# Design review: a 66-residue minibinder against Cyclin-K

Target, Cyclin-K from Strongyloididae (possibly one domain of it): MATNNWIFNEEDMNNTPSQKKGWSSAAEKKKRVDAIDVIRKVGIQLNISLHGTLYTASVYLQRFYMFHSFDEYNYMVTALGCLFLAGKVEETPKKIKDIISAAREIYSNALPYNGVSIESVIEFERILLRTMKFDLTVEAPYDPLLEYCKLLKIPKKQQNSVAQTGWGFLNDCTYTHLPLLWEAEIIAIGAIHLSLQMNNIENVDYEGRTNDEPWWSKVVGNFTLRSLEGICHKFLDHYSEQSDKNKVDV

Starting binder: SKTLEEFKEELRQLAKDVIADPSLSEDQKILAILGLVYRNLDQFNDEERVQINKEAPRMVGEIINS

Predicted structure:
């Protein structure tokens, strides 16, 4: 079995199809965020969970725009097509009519302005399937997060807080490039590491510890502190950008 | 090479506006300061980074309470 053909390197994030068409890195990142927002708002309206179908849909979207430009495939059509396909793959299907109806409640005239219709979403699904090379399985980091929390000897009073904070990081990770750069297990390690720091836990112990190796050495090989720091950086950039949006006029 | 205390003071200066911002929750302030930590690691070697990762919770708490 091929391992994961969908893992890119950092250099790829600065040389996407959209950027080759003249998009700045910042403008493309904002458009990816806008598209993920469409998936999330429509999916939440339809009572679809963040940790299942919405995660998969968001990963499809992030992967899609590593091979296609926003100039050629409208972000709203793509977002709704990714949600439609992910629902079928994750066995929580929604009818295209219901997806479009929910989107119309949220976005009104922006839908026809962006060319959203039953026909365009159906047509897009074929392009999406070809782009994904019919490799539709997405491994989400939520199960690894819970598994690894059981490995750690977290003080009882903090166990729920660490898991909840880590889960919150995972809910936001699809806004970032992380799912394009790392396997699900590695993303979960980063979320837990940050959650431990948020909970003021400096030196967590773990089951089966025989030396002073970091806890992640029990679950993955060849993973460095430098890589973990990069993952944490990507998580935290998301929140730094939100803080900047709160600036008032001078 | 910069000491941990010099780094903490650098972070405090970078974080002044964040600490003072009444619109940010305590968690948002913690996240912002952690972001500054991870954004500013390039100046440190691997051994120093191990120490900084261990000390980050303490440094962030001290900066917020300063």
């Amino acid at each position: 079995m091929a391992t994961n053909n969908w893992i890119f390197n950092e250099e790829d994030m600065n040389n996407t199809p959209s950027q080759k068409k003249g998009w700045s890195s910042a403008a493309e990142k904002k458009k990816r965020v806008d598209a993920i927002d469409v998936i999330r708002k429509v999916g939440i309206q339809l009572n679809i969970s963040l940790h299942g179908t919405l995660y998969t849909a968001s990963v499809y979207l992030q992967r899609f725009y590593m091979f296609h430009s926003f100039d050629e495939y409208n972000y709203m059509v793509t977002a709704l097509g990714c949600l439609f396909l992910a629902g079928k793959v994750e066995e929580t299907p929604k009818k295209i009519k219901d997806i479009i109806s929910a989107a119309r409640e949220i976005y009104s005239n922006a839908l026809p302005y962006n060319g959203v219709s039953i026909e365009s979403v159906i047509e897009f699904e074929r392009i999406l399937l070809r782009t994904m090379k019919f490799d539709l399985t997405v491994e989400a980091p939520y199960d690894p997060l819970l598994e690894y929390c059981k490995l750690l000897k977290i003080p009882k009073k903090q166990q729920n807080s660490v898991a909840q904070t880590g889960w919150g990081f995972l809910n936001d990770c699809t806004y970032t490039h992380l799912p394009l750069l790392w396997e699900a297990e590695i993303i979960a390690i980063g979320a837990i590491h940050l959650s431990l720091q948020m909970n003021n836990i400096e030196n967590v112990d773990y089951e089966g510890r025989t030396n002073d190796e970091p806890w992640w050495s029990k679950v993955v090989g060849n993973f460095t502190l430098r890589s973990l720091e990069g993952i944490c950086h990507k998580f935290l950039d998301h929140y730094s950008e939100q803080s900047d949006k709160n600036k008032v006029d001078v | 090479s910069k000491t941990l205390e010099e780094f903490k003071e650098e972070l405090r200066q970078l974080a002044k506006d964040v600490i003072a911002d009444p619109s940010l929750s305590e968690d948002q302030k913690i996240l912002a300061i952690l972001g500054l930590v991870y954004r500013n690691l390039d100046q440190f070697n691997d051994e120093e980074r191990v120490q900084i990762n261990k000390e980050a919770p303490r440094m962030v708490g001290e900066i917020i309470n300063s």

Every structure and every effect described here was worked out by computation from the modelled interface, and none was measured by experiment.

## 1. Mutant I30F + R39H + R58H

Three mutations go into the starting design. Ile30, on the binder's second helix, rests against target Met198. Arg39, further along that helix, forms a salt bridge with target Asp237. Arg58, on the third helix, only grazes target Glu202.

In terms of binding, I30F + R39H + R58H is predicted to be a step backward from the current lead, so the starting design stays in place.

In the model, Phe30 keeps Met198 and adds target Gln197, but His39 has only a light contact with target His233, and the salt bridge is gone. His58 stays peripheral. Elsewhere, binder Asn53 loses its hydrogen bond to target His193. The lost charge pairing may outweigh the larger aromatic surface, though the three mutations cannot be separated.

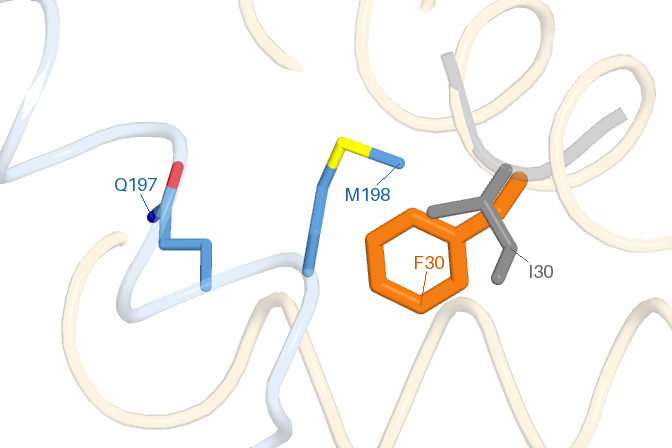
Close-up of I30F, with the old side chain in gray, the new one in orange and target residues Gln197 and Met198 in blue. Only one of the repeated predictions is pictured each time, with dashes for its possible hydrogen bonds; only those that persist from model to model count as bonds in the text.

## 2. Mutant A32E + R39K + P57H

This mutant also starts from the original design. Ala32, on the second helix, has no steady target contact. Arg39 holds the salt bridge to target Asp237. Pro57, on the third helix, lies against target Gln197, Asn200 and Glu202.

Entry note: the A32E + R39K + P57H variant of this binder is predicted to bind the target more tightly than the current lead. All three mutations carry forward.

Glu32 now hydrogen-bonds to target Ser243, and His57 hydrogen-bonds to Asn200 while still touching Glu202. Binder Val60 also gains contact with Asn200. Lys39, however, loses the salt bridge and only brushes His233, and a few contacts made by Leu34, Arg49 and Val50 disappear. The new polar contacts plausibly compensate, but no variant shows which mutation matters most.

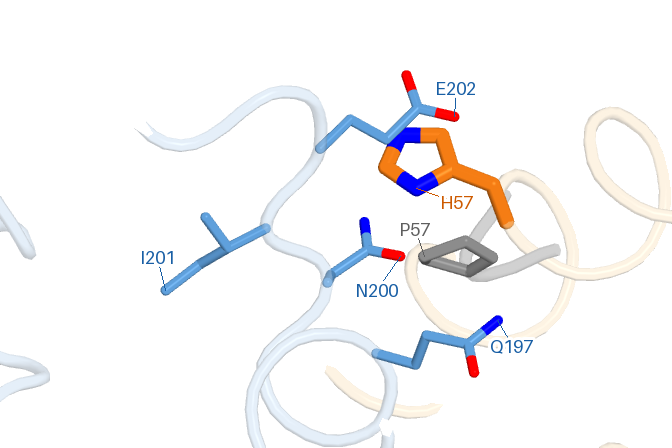
Close-up of P57H, with target residues Gln197, Asn200, Ile201 and Glu202.

## 3. Mutant L41N

Leu41 sits near the end of the binder's second helix, where its side chain lies against target Glu229. The single mutation replaces this greasy residue with a small polar amide.

Binding strength for the L41N variant seems much lower than for the current lead, by prediction. Leu41 is retained.

The model does not place the mutant reliably, so Asn41 cannot be assigned any new contacts. A likely reason for the large drop is the loss of hydrophobic surface, which asparagine cannot replace.

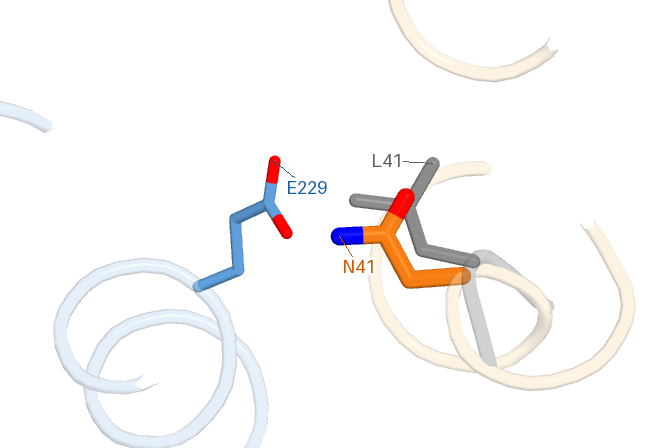
Close-up of L41N, with the variant laid onto the earlier design's pose and target residue Glu229 shown.

## 4. Mutant I64K

Ile64 lies near the end of the third helix, close to the binder's C-terminus. It has only slight contact with target Met198, Asn199 and Asn200. The mutation exchanges a hydrophobic side chain for a long, positively charged one.

Note on I64K: predicted binding goes up. Lys64 joins the current lead, alongside Glu32, Lys39 and His57.

The lysine side chain hydrogen-bonds to the backbone of Met198 and lies more firmly against Asn199 and Asn200. This is a polar stretch of the target, so a side chain that can both reach and hydrogen-bond probably suits it better than isoleucine.

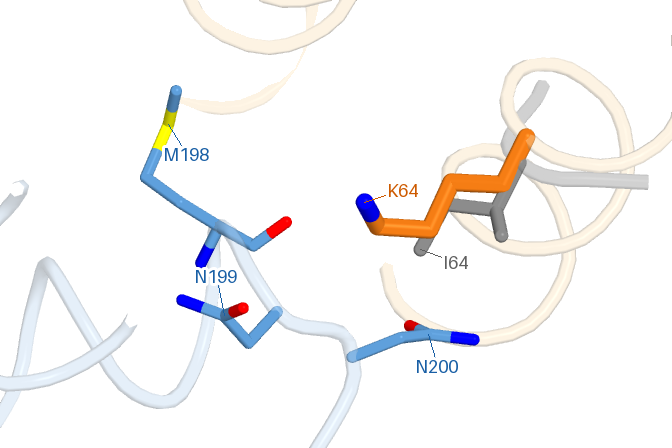
Close-up of I64K, with target residues Met198, Asn199 and Asn200.

## 5. Mutant L31I + L34W + D46K

Leu31 and Leu34 are on the second helix. The first touches target Phe169, Met198 and Tyr239; the second touches Gln197 and Met198. Asp46, at the start of the third helix, forms a salt bridge with target Arg226.

In terms of binding, L31I + L34W + D46K is predicted to be a large step backward from the current lead, which remains unchanged.

The binder shifts on the target. Ile31 and Trp34 both end up against Phe134, away from their former partners, and Lys46 comes only loosely near Glu91. Binder Tyr38 and Arg49 also lose contacts. Reversing the charge at position 46 removes an attraction to Arg226 and could add repulsion, but the separate effects of the three mutations remain unknown.

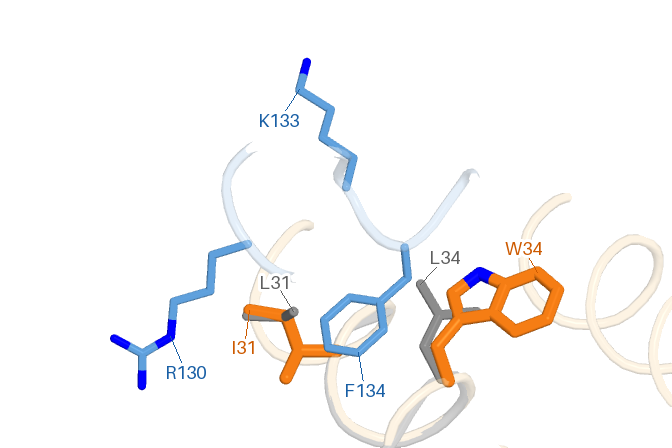
Close-up of L31I and L34W, with the old binder laid onto the new pose and target residues Arg130, Lys133 and Phe134.

## 6. Mutant Y38V

Tyr38 sits in the middle of the contact face of the second helix. It hydrogen-bonds to target His193 and Gln197 and also lies against Leu194, Gln197, Glu229, Cys232, His233 and Leu236. Valine is much smaller and has no hydroxyl.

Entry note: the Y38V variant of this binder is predicted to bind the target far less tightly than the current lead. Tyr38 stays.

Val38 touches only Leu194, Met198 and Leu236, and the pose shifts. Both hydrogen bonds are gone along with much of the contact surface, which probably explains the loss.

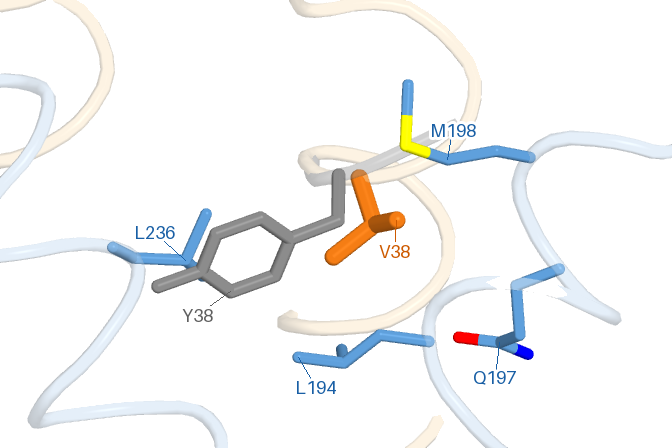
Close-up of Y38V, with the old binder laid onto the new pose and target residues Leu194, Gln197, Met198 and Leu236.

## 7. Mutant L31M

This mutant tests Leu31 alone. In the current lead, the leucine fits against target Phe169, Met198 and Tyr239. Methionine is also hydrophobic, but longer and more flexible.

Binding strength for the L31M variant seems level with the current lead, by prediction. With no gain to carry forward, the lead keeps Leu31.

Met31 retains all three contacts and adds Leu236. One hydrophobic side chain replaces another here, which fits the unchanged result; the extra contact brings no visible benefit.

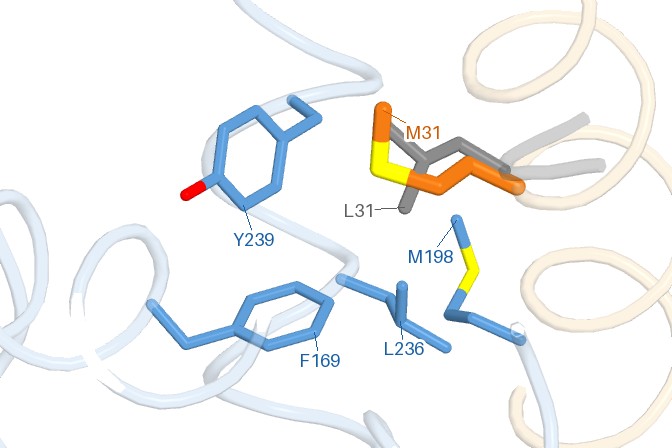
Close-up of L31M, with target residues Phe169, Met198, Leu236 and Tyr239.

## 8. Mutant K39R + N53Y + H57Y

Lys39 lightly touches target His233. On the third helix, Asn53 has a slight contact with target Gln197, while His57 makes a backbone hydrogen bond to Asn200 and lies against Asn200 and Glu202. Two of the three mutations introduce bulky tyrosines.

Note on K39R + N53Y + H57Y: predicted binding goes down sharply. None of the mutations is kept.

No dependable placement emerges for this mutant, so its new contacts cannot be described. Two added aromatic rings may be too bulky for this side of the interface, but that is only an inference, and the mutations are not separated here.

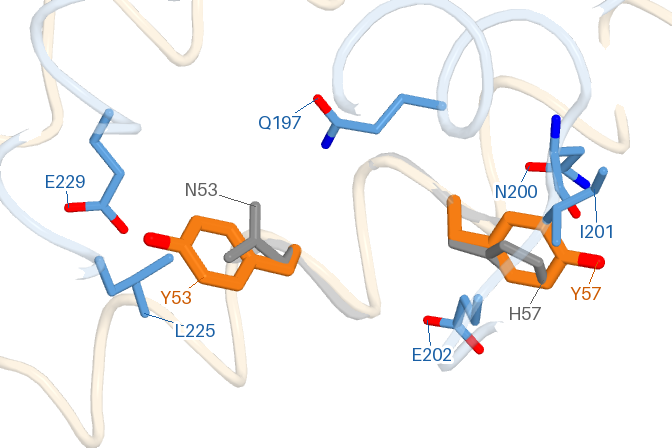
Close-up of H57Y and N53Y, with the variant laid onto the earlier design's pose and target residues Gln197, Asn200, Ile201, Glu202, Leu225 and Glu229.

## 9. Mutant F44M + R49H + N53S

Phe44, in the loop between the second and third helices, has no steady target contact. Arg49, on the third helix, forms a salt bridge with target Glu229 while sitting beside the like-charged Arg226. Asn53 lightly touches Gln197.

In terms of binding, F44M + R49H + N53S is predicted to be far behind the current lead, which stands.

His49 touches Leu225 and hydrogen-bonds to Glu229, but the salt bridge is lost. Met44 and the unchanged Leu41 gain backbone hydrogen bonds to Arg226, while Ser53 has no steady contact. Lys64 also loses its hydrogen bond to Met198. The weaker charge pairing at position 49 may contribute, but the combination hides its share.

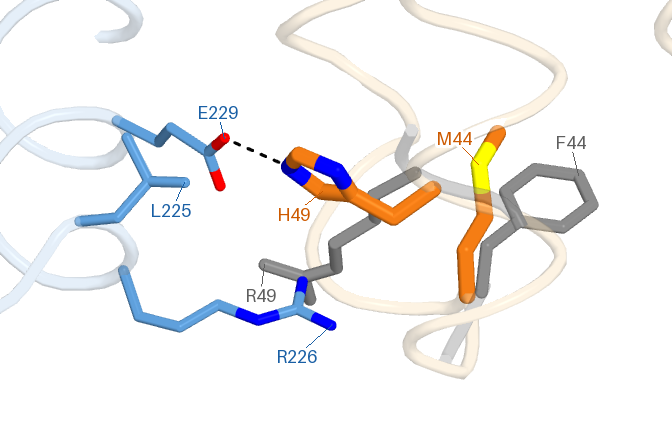
Close-up of R49H and F44M, with target residues Leu225, Arg226 and Glu229.

## 10. Mutant Y38L

Tyr38 is tested alone again, this time as leucine. The tyrosine's hydrogen bonds to target His193 and Gln197 are at stake, as is its broad contact with the surrounding target helices. Leucine offers more hydrophobic bulk than valine, but no polar group.

Entry note: the Y38L variant of this binder is predicted to bind the target much less tightly than the current lead. Tyr38 is kept.

The mutant adopts a different pose, in which Leu38 touches Leu194, Cys232, Phe235 and Leu236. Even with several hydrophobic contacts, it cannot make the tyrosine's side-chain hydrogen bonds, a likely part of the loss.

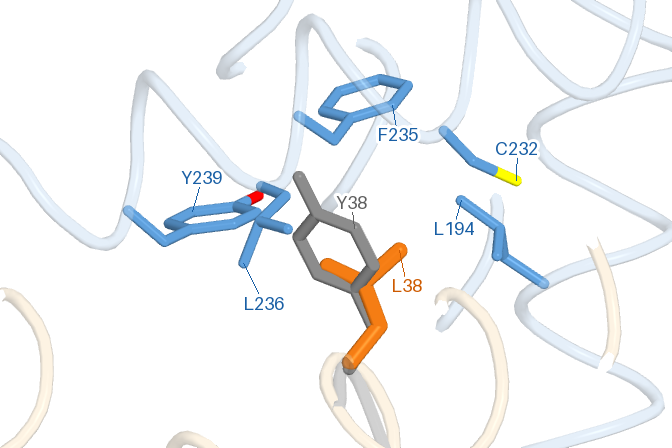
Close-up of Y38L, with the old binder laid onto the new pose and target residues Leu194, Cys232, Phe235, Leu236 and Tyr239.

## 11. Mutant G35R + Y38Q + N45P

Gly35, on the second helix, lies lightly near target Leu236. Tyr38 has the hydrogen bonds and wide contacts already described. Asn45, in the loop before the third helix, has no steady target contact.

Binding strength for the G35R + Y38Q + N45P variant seems far lower than for the current lead, by prediction. The lead does not change.

Arg35 reaches Leu236 and Ser240, but Gln38 touches only Leu236 and makes a backbone hydrogen bond to His233. Pro45 remains without a steady contact, and binder Leu31 loses Tyr239. Glutamine is polar but lacks the aromatic ring, so polarity alone may not replace tyrosine; the companion mutations keep this uncertain.

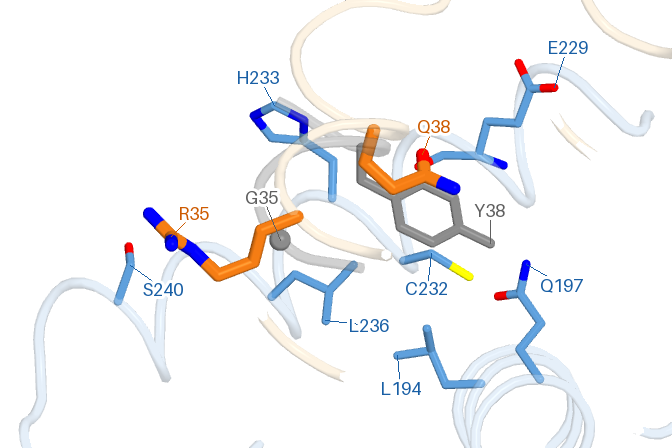
Close-up of Y38Q and G35R, with target residues Leu194, Gln197, Glu229, Cys232, His233, Leu236 and Ser240.

## 12. Mutant L31M + Y38F + K54R

Leu31 touches target Phe169, Met198 and Tyr239. Tyr38 combines hydrogen bonds with broad contact, and Y38F removes only its hydroxyl. Lys54, on the third helix, has a faint contact with target Glu202.

Note on L31M + Y38F + K54R: predicted binding goes down by a large margin. All three original residues remain.

The pose is different. Phe38 meets Phe169, Leu194, Cys232, Phe235 and Leu236, Met31 moves to Leu225, Leu228 and Glu229, and Arg54 has no steady contact. L31M alone is predicted to be neutral, so suspicion falls on Y38F, K54R or the combination. The missing hydroxyl is a plausible cause, not an isolated one.

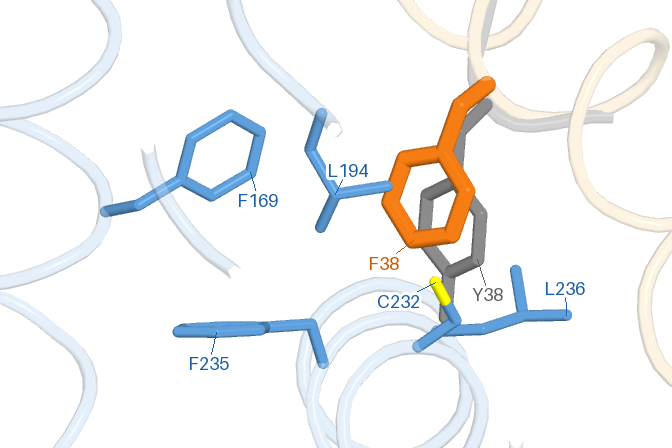
Close-up of Y38F, with the old binder laid onto the new pose and target residues Phe169, Leu194, Cys232, Phe235 and Leu236.

## 13. Mutant L31I + L34K + K64Y

Leu31 and Leu34 provide hydrophobic contacts from the second helix, both reaching target Met198. Lys64, on the third helix, hydrogen-bonds to the backbone of Met198 and lies against Asn199 and Asn200.

In terms of binding, L31I + L34K + K64Y is predicted to be a major step backward from the current lead, which is retained.

In a different pose, Lys34 forms a salt bridge with Asp237 and a hydrogen bond to Ser240, while Ile31 contacts Glu229, Cys232, His233 and Leu236. Tyr64 has only a slight contact with His233. New polar bonds do not rescue the mutant, perhaps because the original contacts around Met198 are lost.

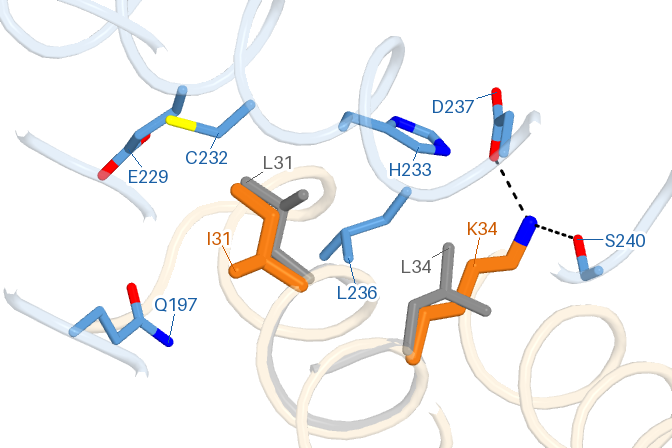
Close-up of L31I and L34K, with the old binder laid onto the new pose and target residues Gln197, Glu229, Cys232, His233, Leu236, Asp237 and Ser240.

## 14. Mutant K64P

Here Lys64 changes alone. Its side chain hydrogen-bonds to the backbone of target Met198 and rests against Asn199 and Asn200. Proline is shorter and carries no charge.

Entry note: the K64P variant of this binder is predicted to bind the target less tightly than the current lead. Lys64 stays.

Pro64 has no steady target contact. Its side chain cannot form the lysine's hydrogen bond, which is a likely reason for the decline.

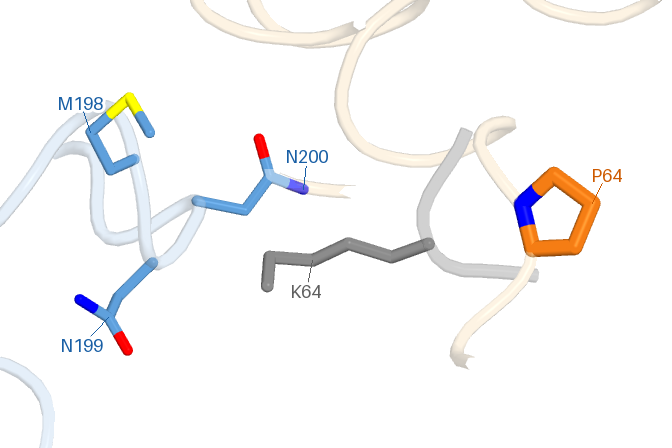
Close-up of K64P, with target residues Met198, Asn199 and Asn200.

## 15. Mutant K39R

Lys39, on the second helix, only lightly touches target His233. The mutation restores the starting design's arginine while leaving the rest of the current lead intact, and preserves the positive charge.

Binding strength for the K39R variant seems level with the current lead, by prediction. Lys39 therefore stays.

Arg39 lightly contacts His233, Asp237 and Ser240, without a firm salt bridge. The similar charge and weak contacts fit a neutral result.

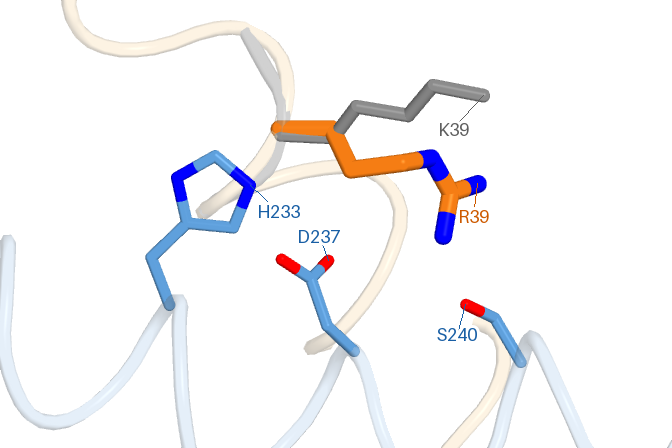
Close-up of K39R, with target residues His233, Asp237 and Ser240.

## The overall best design

The best design carries A32E + R39K + P57H + I64K and is predicted to bind far better than the starting design.

Final binder: SKTLEEFKEELRQLAKDVIADPSLSEDQKILEILGLVYKNLDQFNDEERVQINKEAHRMVGEIKNS

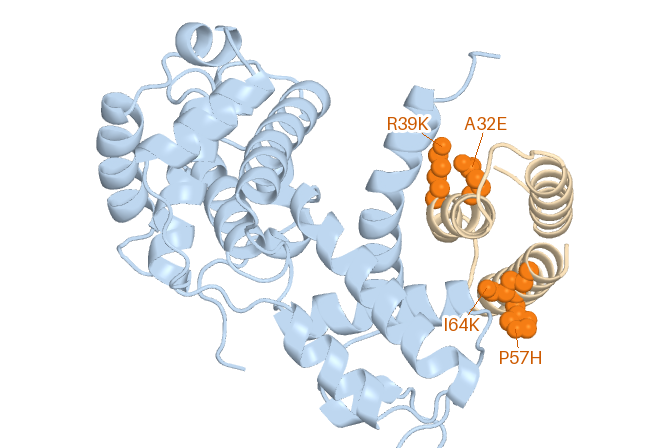
The whole final complex, with the target in pale blue, the binder in pale orange and the side chains that differ from the start as orange spheres.

## What this target wants from a binder

The predictions favor a second helix with a hydrophobic face and a tyrosine at its center. Tyr38 is the clearest requirement: valine and leucine each cause a large predicted loss on their own, and mutants containing glutamine or phenylalanine also fare far worse. The site seems to want both an aromatic ring and a hydroxyl, near target His193, Gln197 and Leu236.

Leu41 should remain hydrophobic; asparagine alone is heavily penalized. Position 31 tolerates leucine or methionine, while isoleucine appears only in failing combinations. Leu34 is best left alone, although its replacements were never tested singly.

On the third helix, Lys64 suits the polar stretch from Met198 to Asn200, and both isoleucine and proline are predicted to be worse there. His57 belongs to a favorable combination, but its own contribution is unproven. Keeping Asp46 opposite target Arg226 and Arg49 opposite target Glu229 is sensible charge matching, though neither was isolated.

Position 39 accepts lysine or arginine equally in the final setting, so it offers little leverage. The main things to avoid are trimming Tyr38, placing a polar residue at 41 and giving up the lysine at 64.